The starting design is an antibody Fv modelled against an (S)-ureidoglycine aminohydrolase cupin domain-containing protein from unclassified Elusimicrobiota, which it meets with its heavy-chain loops. All structures and outcomes here are computed rather than measured.

Target: MRKITVIKPDEAFLRARAVRNWPVWESPVAQFDWQYGEDEACLFLEGKAVVSWPSGSATIAAGDFVVFPKSLSCRWEVLEPVKKHYKSGIFVEAE

Starting design: VH: QVQLLESGGKLVKPGGSLRLSCAASGFKSKYTDMIWIRQAPGKGLEWISYISSKGDKTIYADSLMGRFTISRDNAKNSLYLQMNSLRTEDTAVYYCARIIYVLYSRNDWGFYLDHWGQGTLVTVSS VL: DIVMTQSPLSLPVTPGEPASISCRSSQSLVDSDGVNLLEWYLQKPGQSPQLLIYLASKRFSGVPDRFSGSGSGTDFTLKISRVEAEDAGVYYCMQTLTYPLTFGGGTKVEIK

The prefixes H: and L: mark the heavy and light chains, each numbered sequentially, and residues without a prefix belong to the target.

CDR-H3 supplies most of the interface. H:Y101 lies against P28 and A30 and forms backbone-to-backbone hydrogen bonds with V29 and Q31, while H:I100 meets A30 and Q31. H:L103 and H:W109 together cover the aromatic patch of W25, F32 and W34, and H:R106 forms a salt bridge with E40. From CDR-H1, H:Y31 reaches E80 and P81.

## Variant 1: H:Y31K/V102P

Lysine replaces the tyrosine resting on E80 and P81, and proline replaces a valine that grazes Q31 and F32. Predicted affinity falls sharply. No reliable pose emerges, so contacts cannot explain the loss. Removing the ring or constraining the CDR-H3 backbone could be responsible.

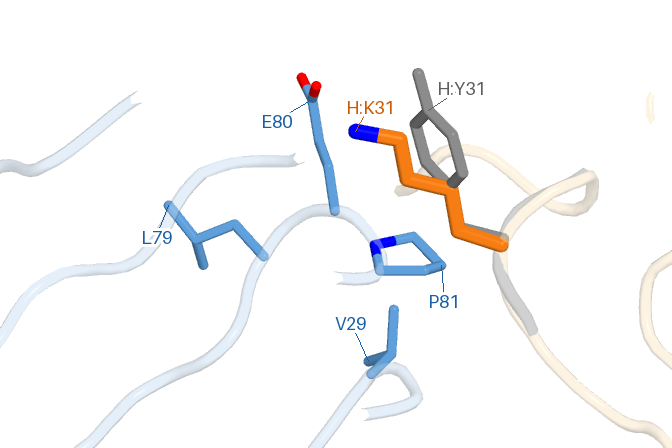
H:Y31K is laid onto the earlier pose, with the old side chain gray, the new one orange, and target V29, L79, E80 and P81 blue. Dashes in these pictures mark polar contacts in a single prediction; only those that persist from model to model count as bonds in the text.

## Variant 2: H:Y31E

The same tyrosine, beside E80 and P81, becomes glutamate. This variant is predicted to bind much more weakly. Glutamate still touches both residues, but it probably suffers from repulsion by E80 and lacks a flat ring to lay against proline.

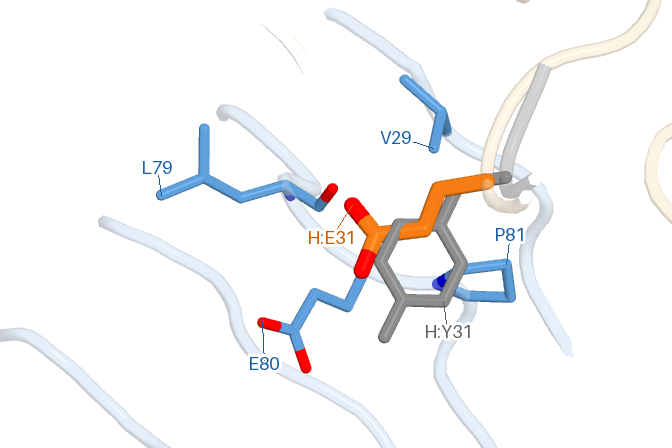
H:Y31E is shown with target V29, L79, E80 and P81.

## Variant 3: H:Y101W

Tryptophan replaces the tyrosine lying against P28 and A30. The substitution is predicted to impair binding. Those contacts and the backbone hydrogen bonds persist, and H:Y31 now touches V29, so the contacts offer no clear cause. The larger ring may fit less comfortably.

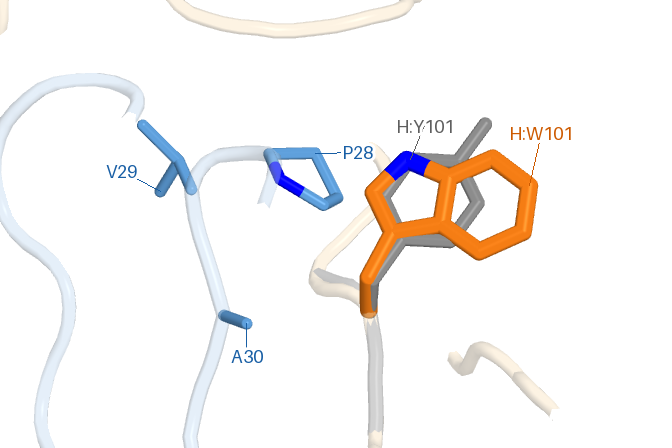
H:Y101W is shown with target P28, V29 and A30.

## Variant 4: H:S105G

A CDR-H3 serine that only brushes W34 becomes glycine. The change is predicted to be harmless, and the starting sequence remains the working design. Glycine also brushes W34, suggesting that the side chain contributes little. Elsewhere, H:N107 gains a hydrogen bond to W25 as H:L103 loses contact with it.

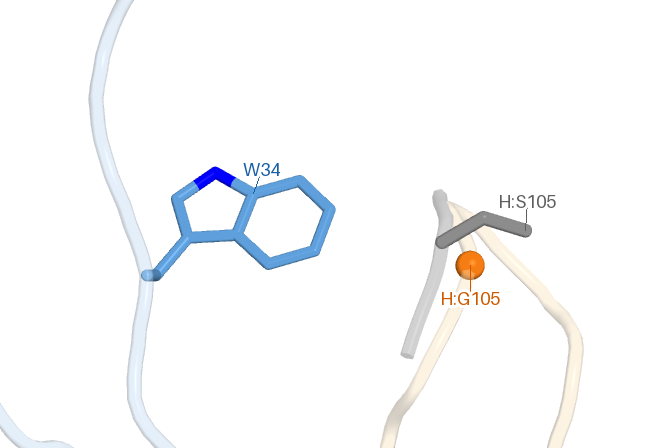
H:S105G appears beside target W34.

## Variant 5: H:T32Y

Tyrosine replaces a CDR-H1 threonine that has no consistent target contact. Predicted affinity rises, and this becomes the working design. The new ring reaches V29, probably covering hydrophobic surface that threonine is too short to use.

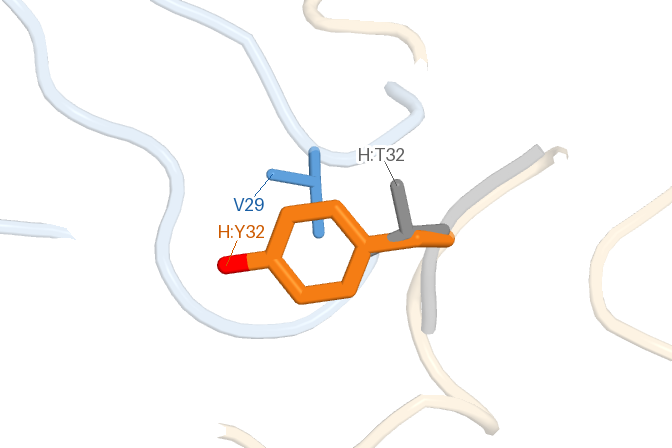
H:T32Y appears beside target V29.

## Variant 6: H:I100V/Y101M

The isoleucine against A30 and Q31 shrinks to valine, and the tyrosine over P28 and A30 becomes methionine. Together they are predicted to be very harmful. Valine scarcely reaches its neighbors, while methionine keeps the packing but loses the backbone hydrogen bond to V29. Although H:Y31 gains contact with V29, CDR-H3 probably sits less securely, through either substitution or both.

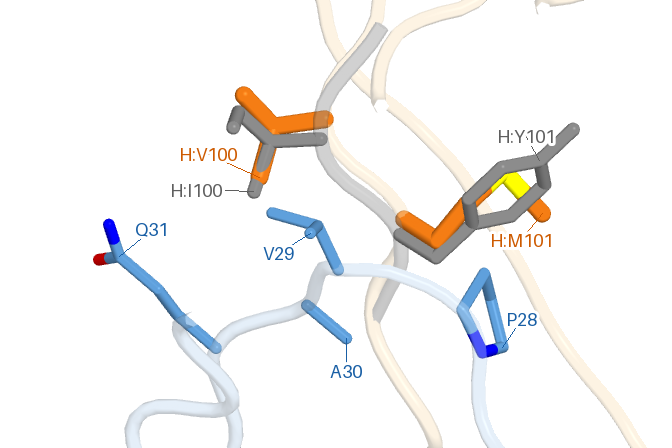
H:I100V/Y101M is shown with target P28, V29, A30 and Q31.

## Variant 7: H:S53R

In CDR-H2, a serine without lasting target contact becomes arginine. The variant is predicted to bind more tightly and is carried forward. Arginine lies against P81, so the gain plausibly comes from the reach of its long side chain. No salt bridge appears here.

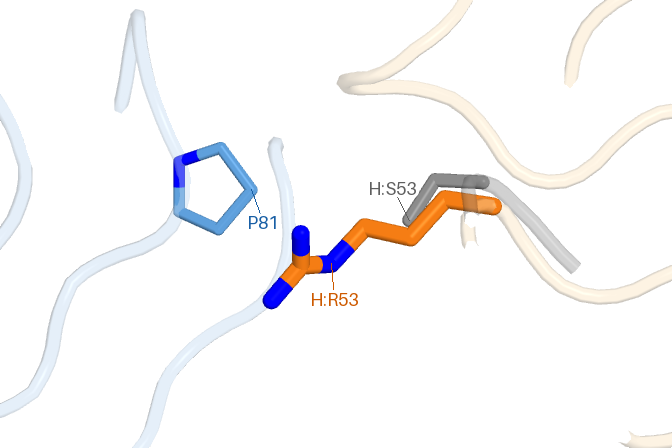
H:S53R appears beside target P81.

## Variant 8: H:Y31D/R106Y

Aspartate replaces the tyrosine on E80 and P81. Tyrosine replaces H:R106, which in the current model only skims W25, W34, Y86 and S88. Predicted affinity falls. H:Y106 hydrogen-bonds to Y86, while H:D31 touches P81 but brings negative charge near E80. Repulsion would agree with the glutamate result, although the two substitutions are not separated.

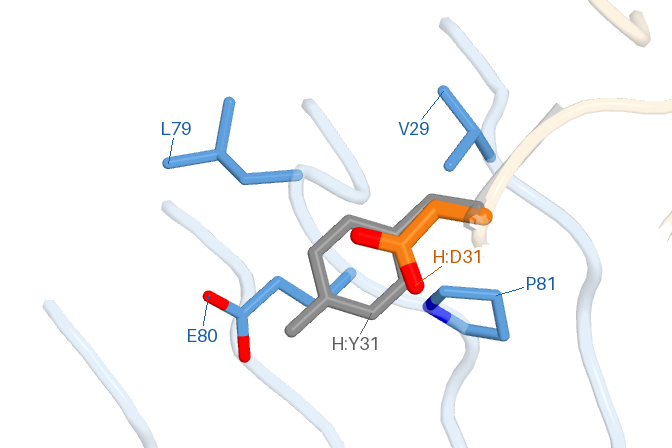
H:Y31D is shown with target V29, L79, E80 and P81.

## Variant 9: H:Y101D

Aspartate takes the place of the tyrosine that covers P28 and A30 and pairs with the target backbone. This is predicted to impair binding severely. The model finds no dependable pose from which to read contacts. A short, charged side chain is presumably ill suited to this nonpolar surface.

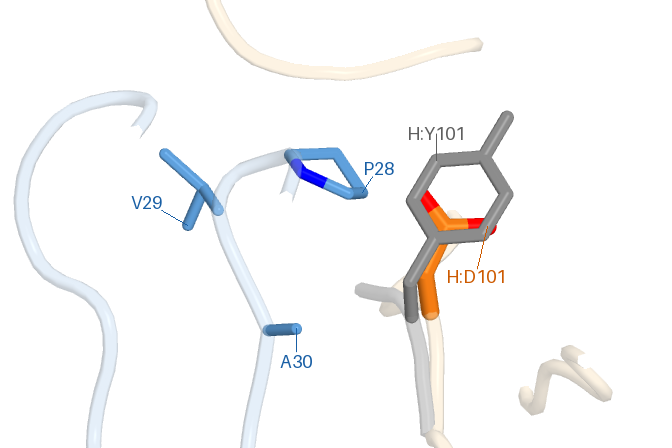
H:Y101D is shown with target P28, V29 and A30.

## Variant 10: H:R53K

The arginine against P81 becomes lysine. Predicted affinity is essentially unchanged, and arginine stays. Lysine makes the same contact, suggesting that a long side chain matters more than arginine's particular head group.

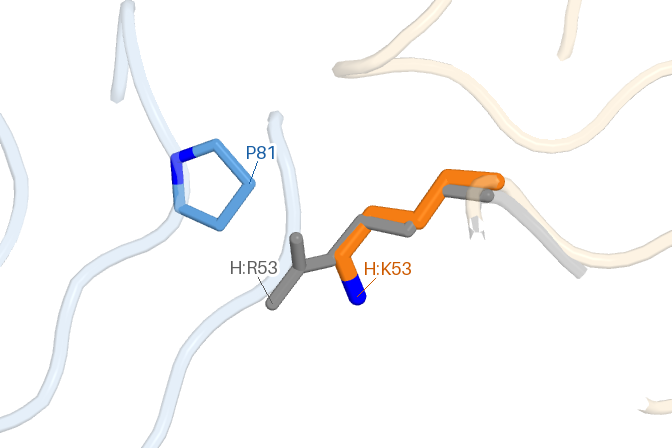
H:R53K appears beside target P81.

## Variant 11: H:L103F

Phenylalanine replaces the leucine nestled among W25, F32 and W34. Binding is predicted to be far weaker. The ring retains W25 and F32 but leaves W34 for S27, P28 and A30, and H:W109 loses contact with F32. It seems to intrude on surface that H:W109 already occupies.

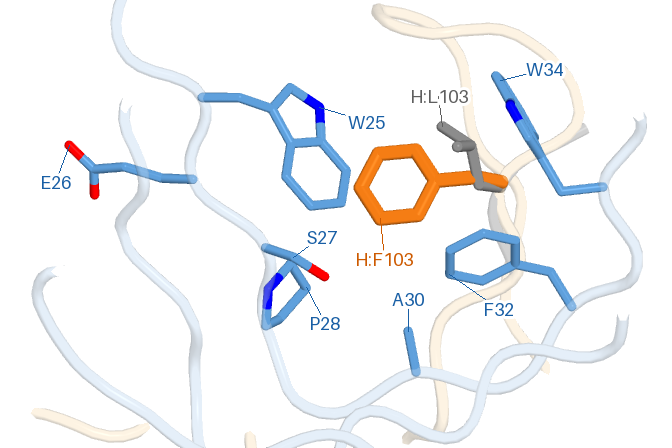
H:L103F is shown with target residues including W25, S27, P28, A30, F32 and W34.

## Variant 12: H:V102T/L113F

Threonine replaces the valine grazing Q31 and F32, and phenylalanine replaces a CDR-H3 leucine with no regular target contact. The pair is predicted to be helpful, and both enter the working design. Threonine, similar in shape to valine but bearing a hydroxyl, hydrogen-bonds to the Q31 backbone. That bond is a plausible cause, but H:F113, still without regular target contact, could help by supporting the loop.

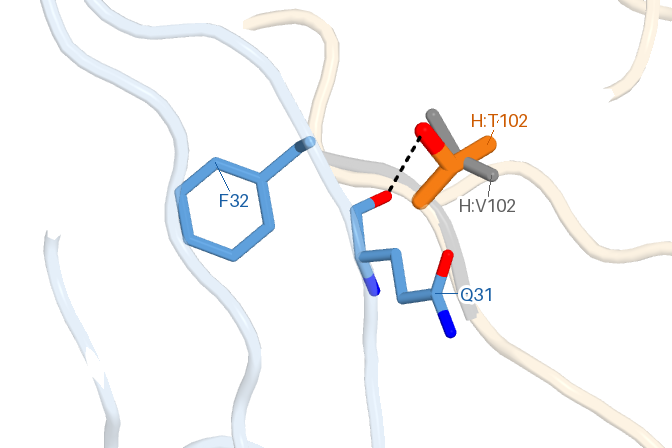
H:V102T is shown with target Q31 and F32.

## Variant 13: H:I100L/N107F

H:I100, now resting on A30, becomes leucine, and an asparagine lightly touching W25 becomes phenylalanine. Predicted binding holds level, and neither is adopted. Leucine meets V29, A30 and Q31, and phenylalanine settles against W25. The added contacts do not explain the lack of gain.

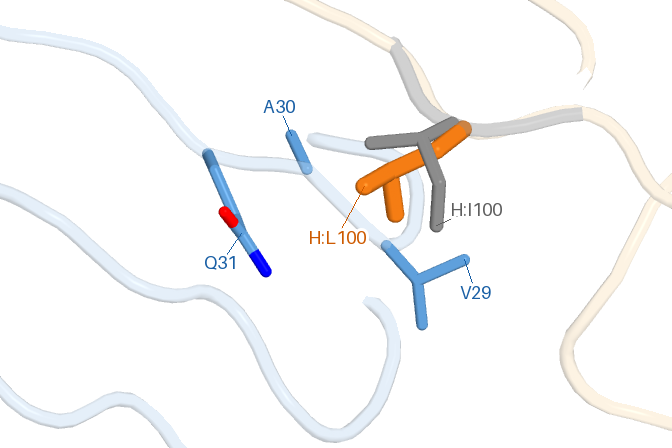
H:I100L is shown with target V29, A30 and Q31.

## Variant 14: H:N107F

The asparagine at the edge of W25 now changes alone. The substitution is predicted to be harmless but brings no gain, so asparagine stays. Phenylalanine again lies against W25, in a contact that may be too peripheral to matter.

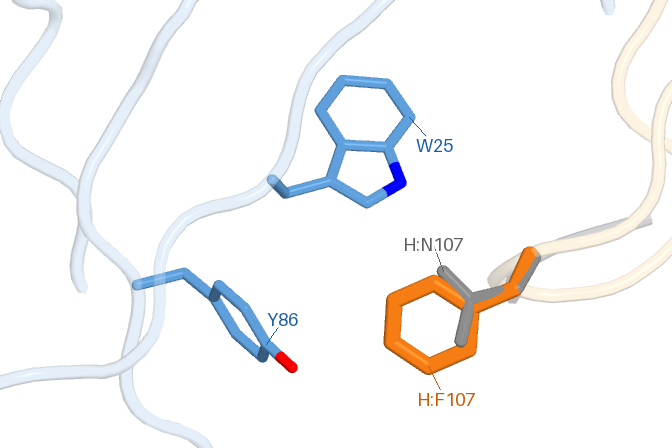
H:N107F is shown with target W25 and Y86.

## Variant 15: H:I100Y

Tyrosine replaces the isoleucine on A30. The variant is predicted to bind more weakly. The ring touches V29, A30 and Q31 and adds a hydrogen bond to Q31, so lost contacts are not the explanation. Its bulk may be awkward next to the backbone pairing.

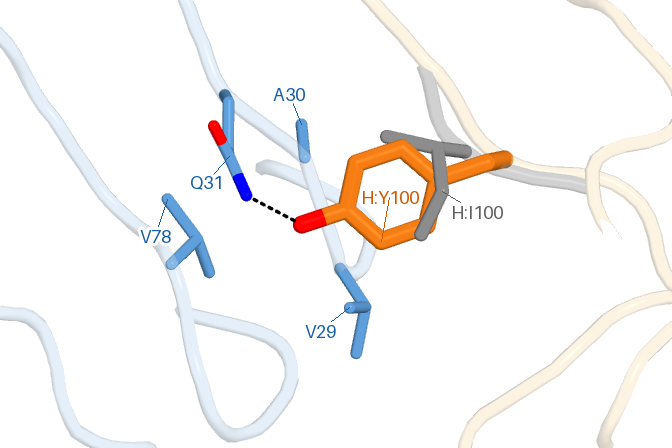
H:I100Y is shown with target V29, A30, Q31 and V78.

## Variant 16: H:Y31S/R106V

Serine replaces the tyrosine on E80 and P81. Valine replaces H:R106, which here forms a salt bridge with E40 and a backbone hydrogen bond to W25, though it lies near the like-charged K84. The pair is predicted to be harmful. Serine keeps only P81, and valine trades the polar interactions for contact with W34. Either loss could account for the result.

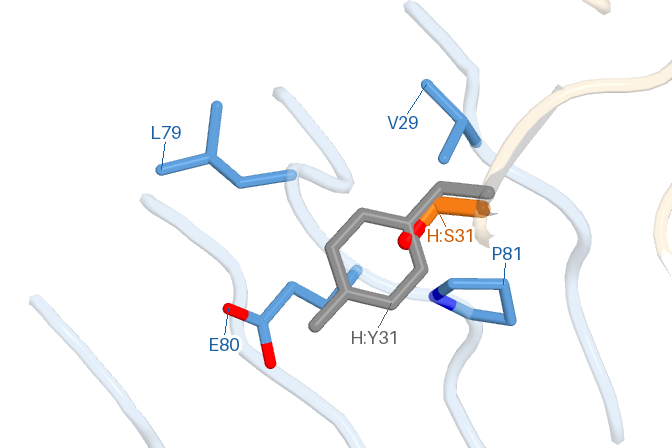
H:Y31S is shown with target V29, L79, E80 and P81.

## Variant 17: H:L103V

The leucine against F32 and W34 is shortened to valine. Predicted affinity falls steeply. Valine still touches both, but H:W109 loses A30 and F32. As with phenylalanine, the change appears to unsettle this tryptophan, suggesting that leucine's shape lets the two fit together.

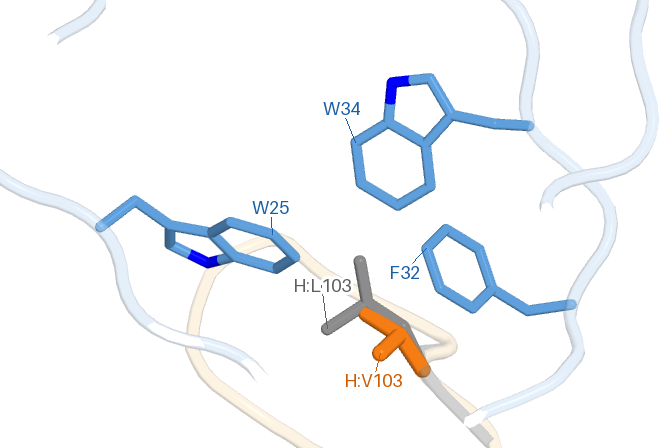
H:L103V is shown with target W25, F32 and W34.

## Variant 18: H:I100L

The isoleucine on A30 becomes leucine, this time alone. Predicted affinity stays about the same, and isoleucine is kept. Leucine spreads over V29, A30 and Q31, and these equally sized aliphatic residues seem interchangeable here.

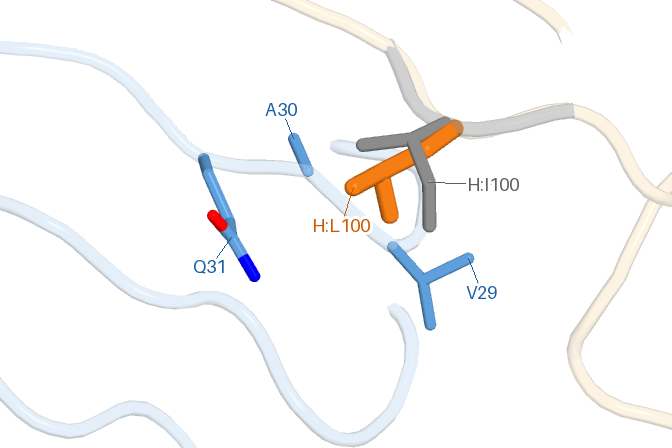
H:I100L appears with target V29, A30 and Q31.

## The resulting design

The best design is variant 12, which carries H:T32Y/S53R/V102T/L113F. It is predicted to bind far more tightly than the starting design, with a confidently modelled interface.

Final design: VH: QVQLLESGGKLVKPGGSLRLSCAASGFKSKYYDMIWIRQAPGKGLEWISYISRKGDKTIYADSLMGRFTISRDNAKNSLYLQMNSLRTEDTAVYYCARIIYTLYSRNDWGFYFDHWGQGTLVTVSS VL: DIVMTQSPLSLPVTPGEPASISCRSSQSLVDSDGVNLLEWYLQKPGQSPQLLIYLASKRFSGVPDRFSGSGSGTDFTLKISRVEAEDAGVYYCMQTLTYPLTFGGGTKVEIK

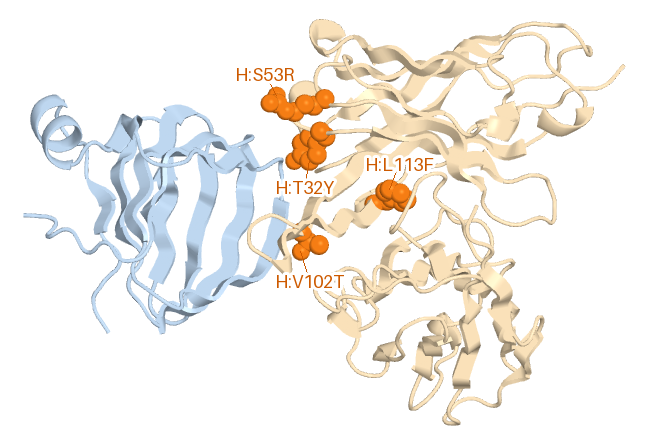
The final complex shows the target in pale blue and the binder in pale orange, with side chains that differ from the start as orange spheres.

The predictions favor a CDR-H3 that pairs with the target backbone at V29 and Q31 and covers the aromatic patch. This core prefers tyrosine at H:101 over P28 and A30, leucine at H:103 alongside H:W109, and isoleucine or leucine at H:100. Threonine at H:102 adds a hydrogen bond, though its predicted benefit is seen only together with H:F113. Arginine at H:106 can pair with E40, but its own contribution is not isolated.

Around this core, the predictions favor tyrosine at H:31 against E80 and P81, tyrosine at H:32 against V29, and a long arginine or lysine at H:53 reaching P81. They disfavor acidic residues at H:31 and H:101, added bulk at H:100 or H:101, and either enlarging or shortening H:103. Reaching unused surface from the surrounding loops fares better in these models than resizing side chains that already fit.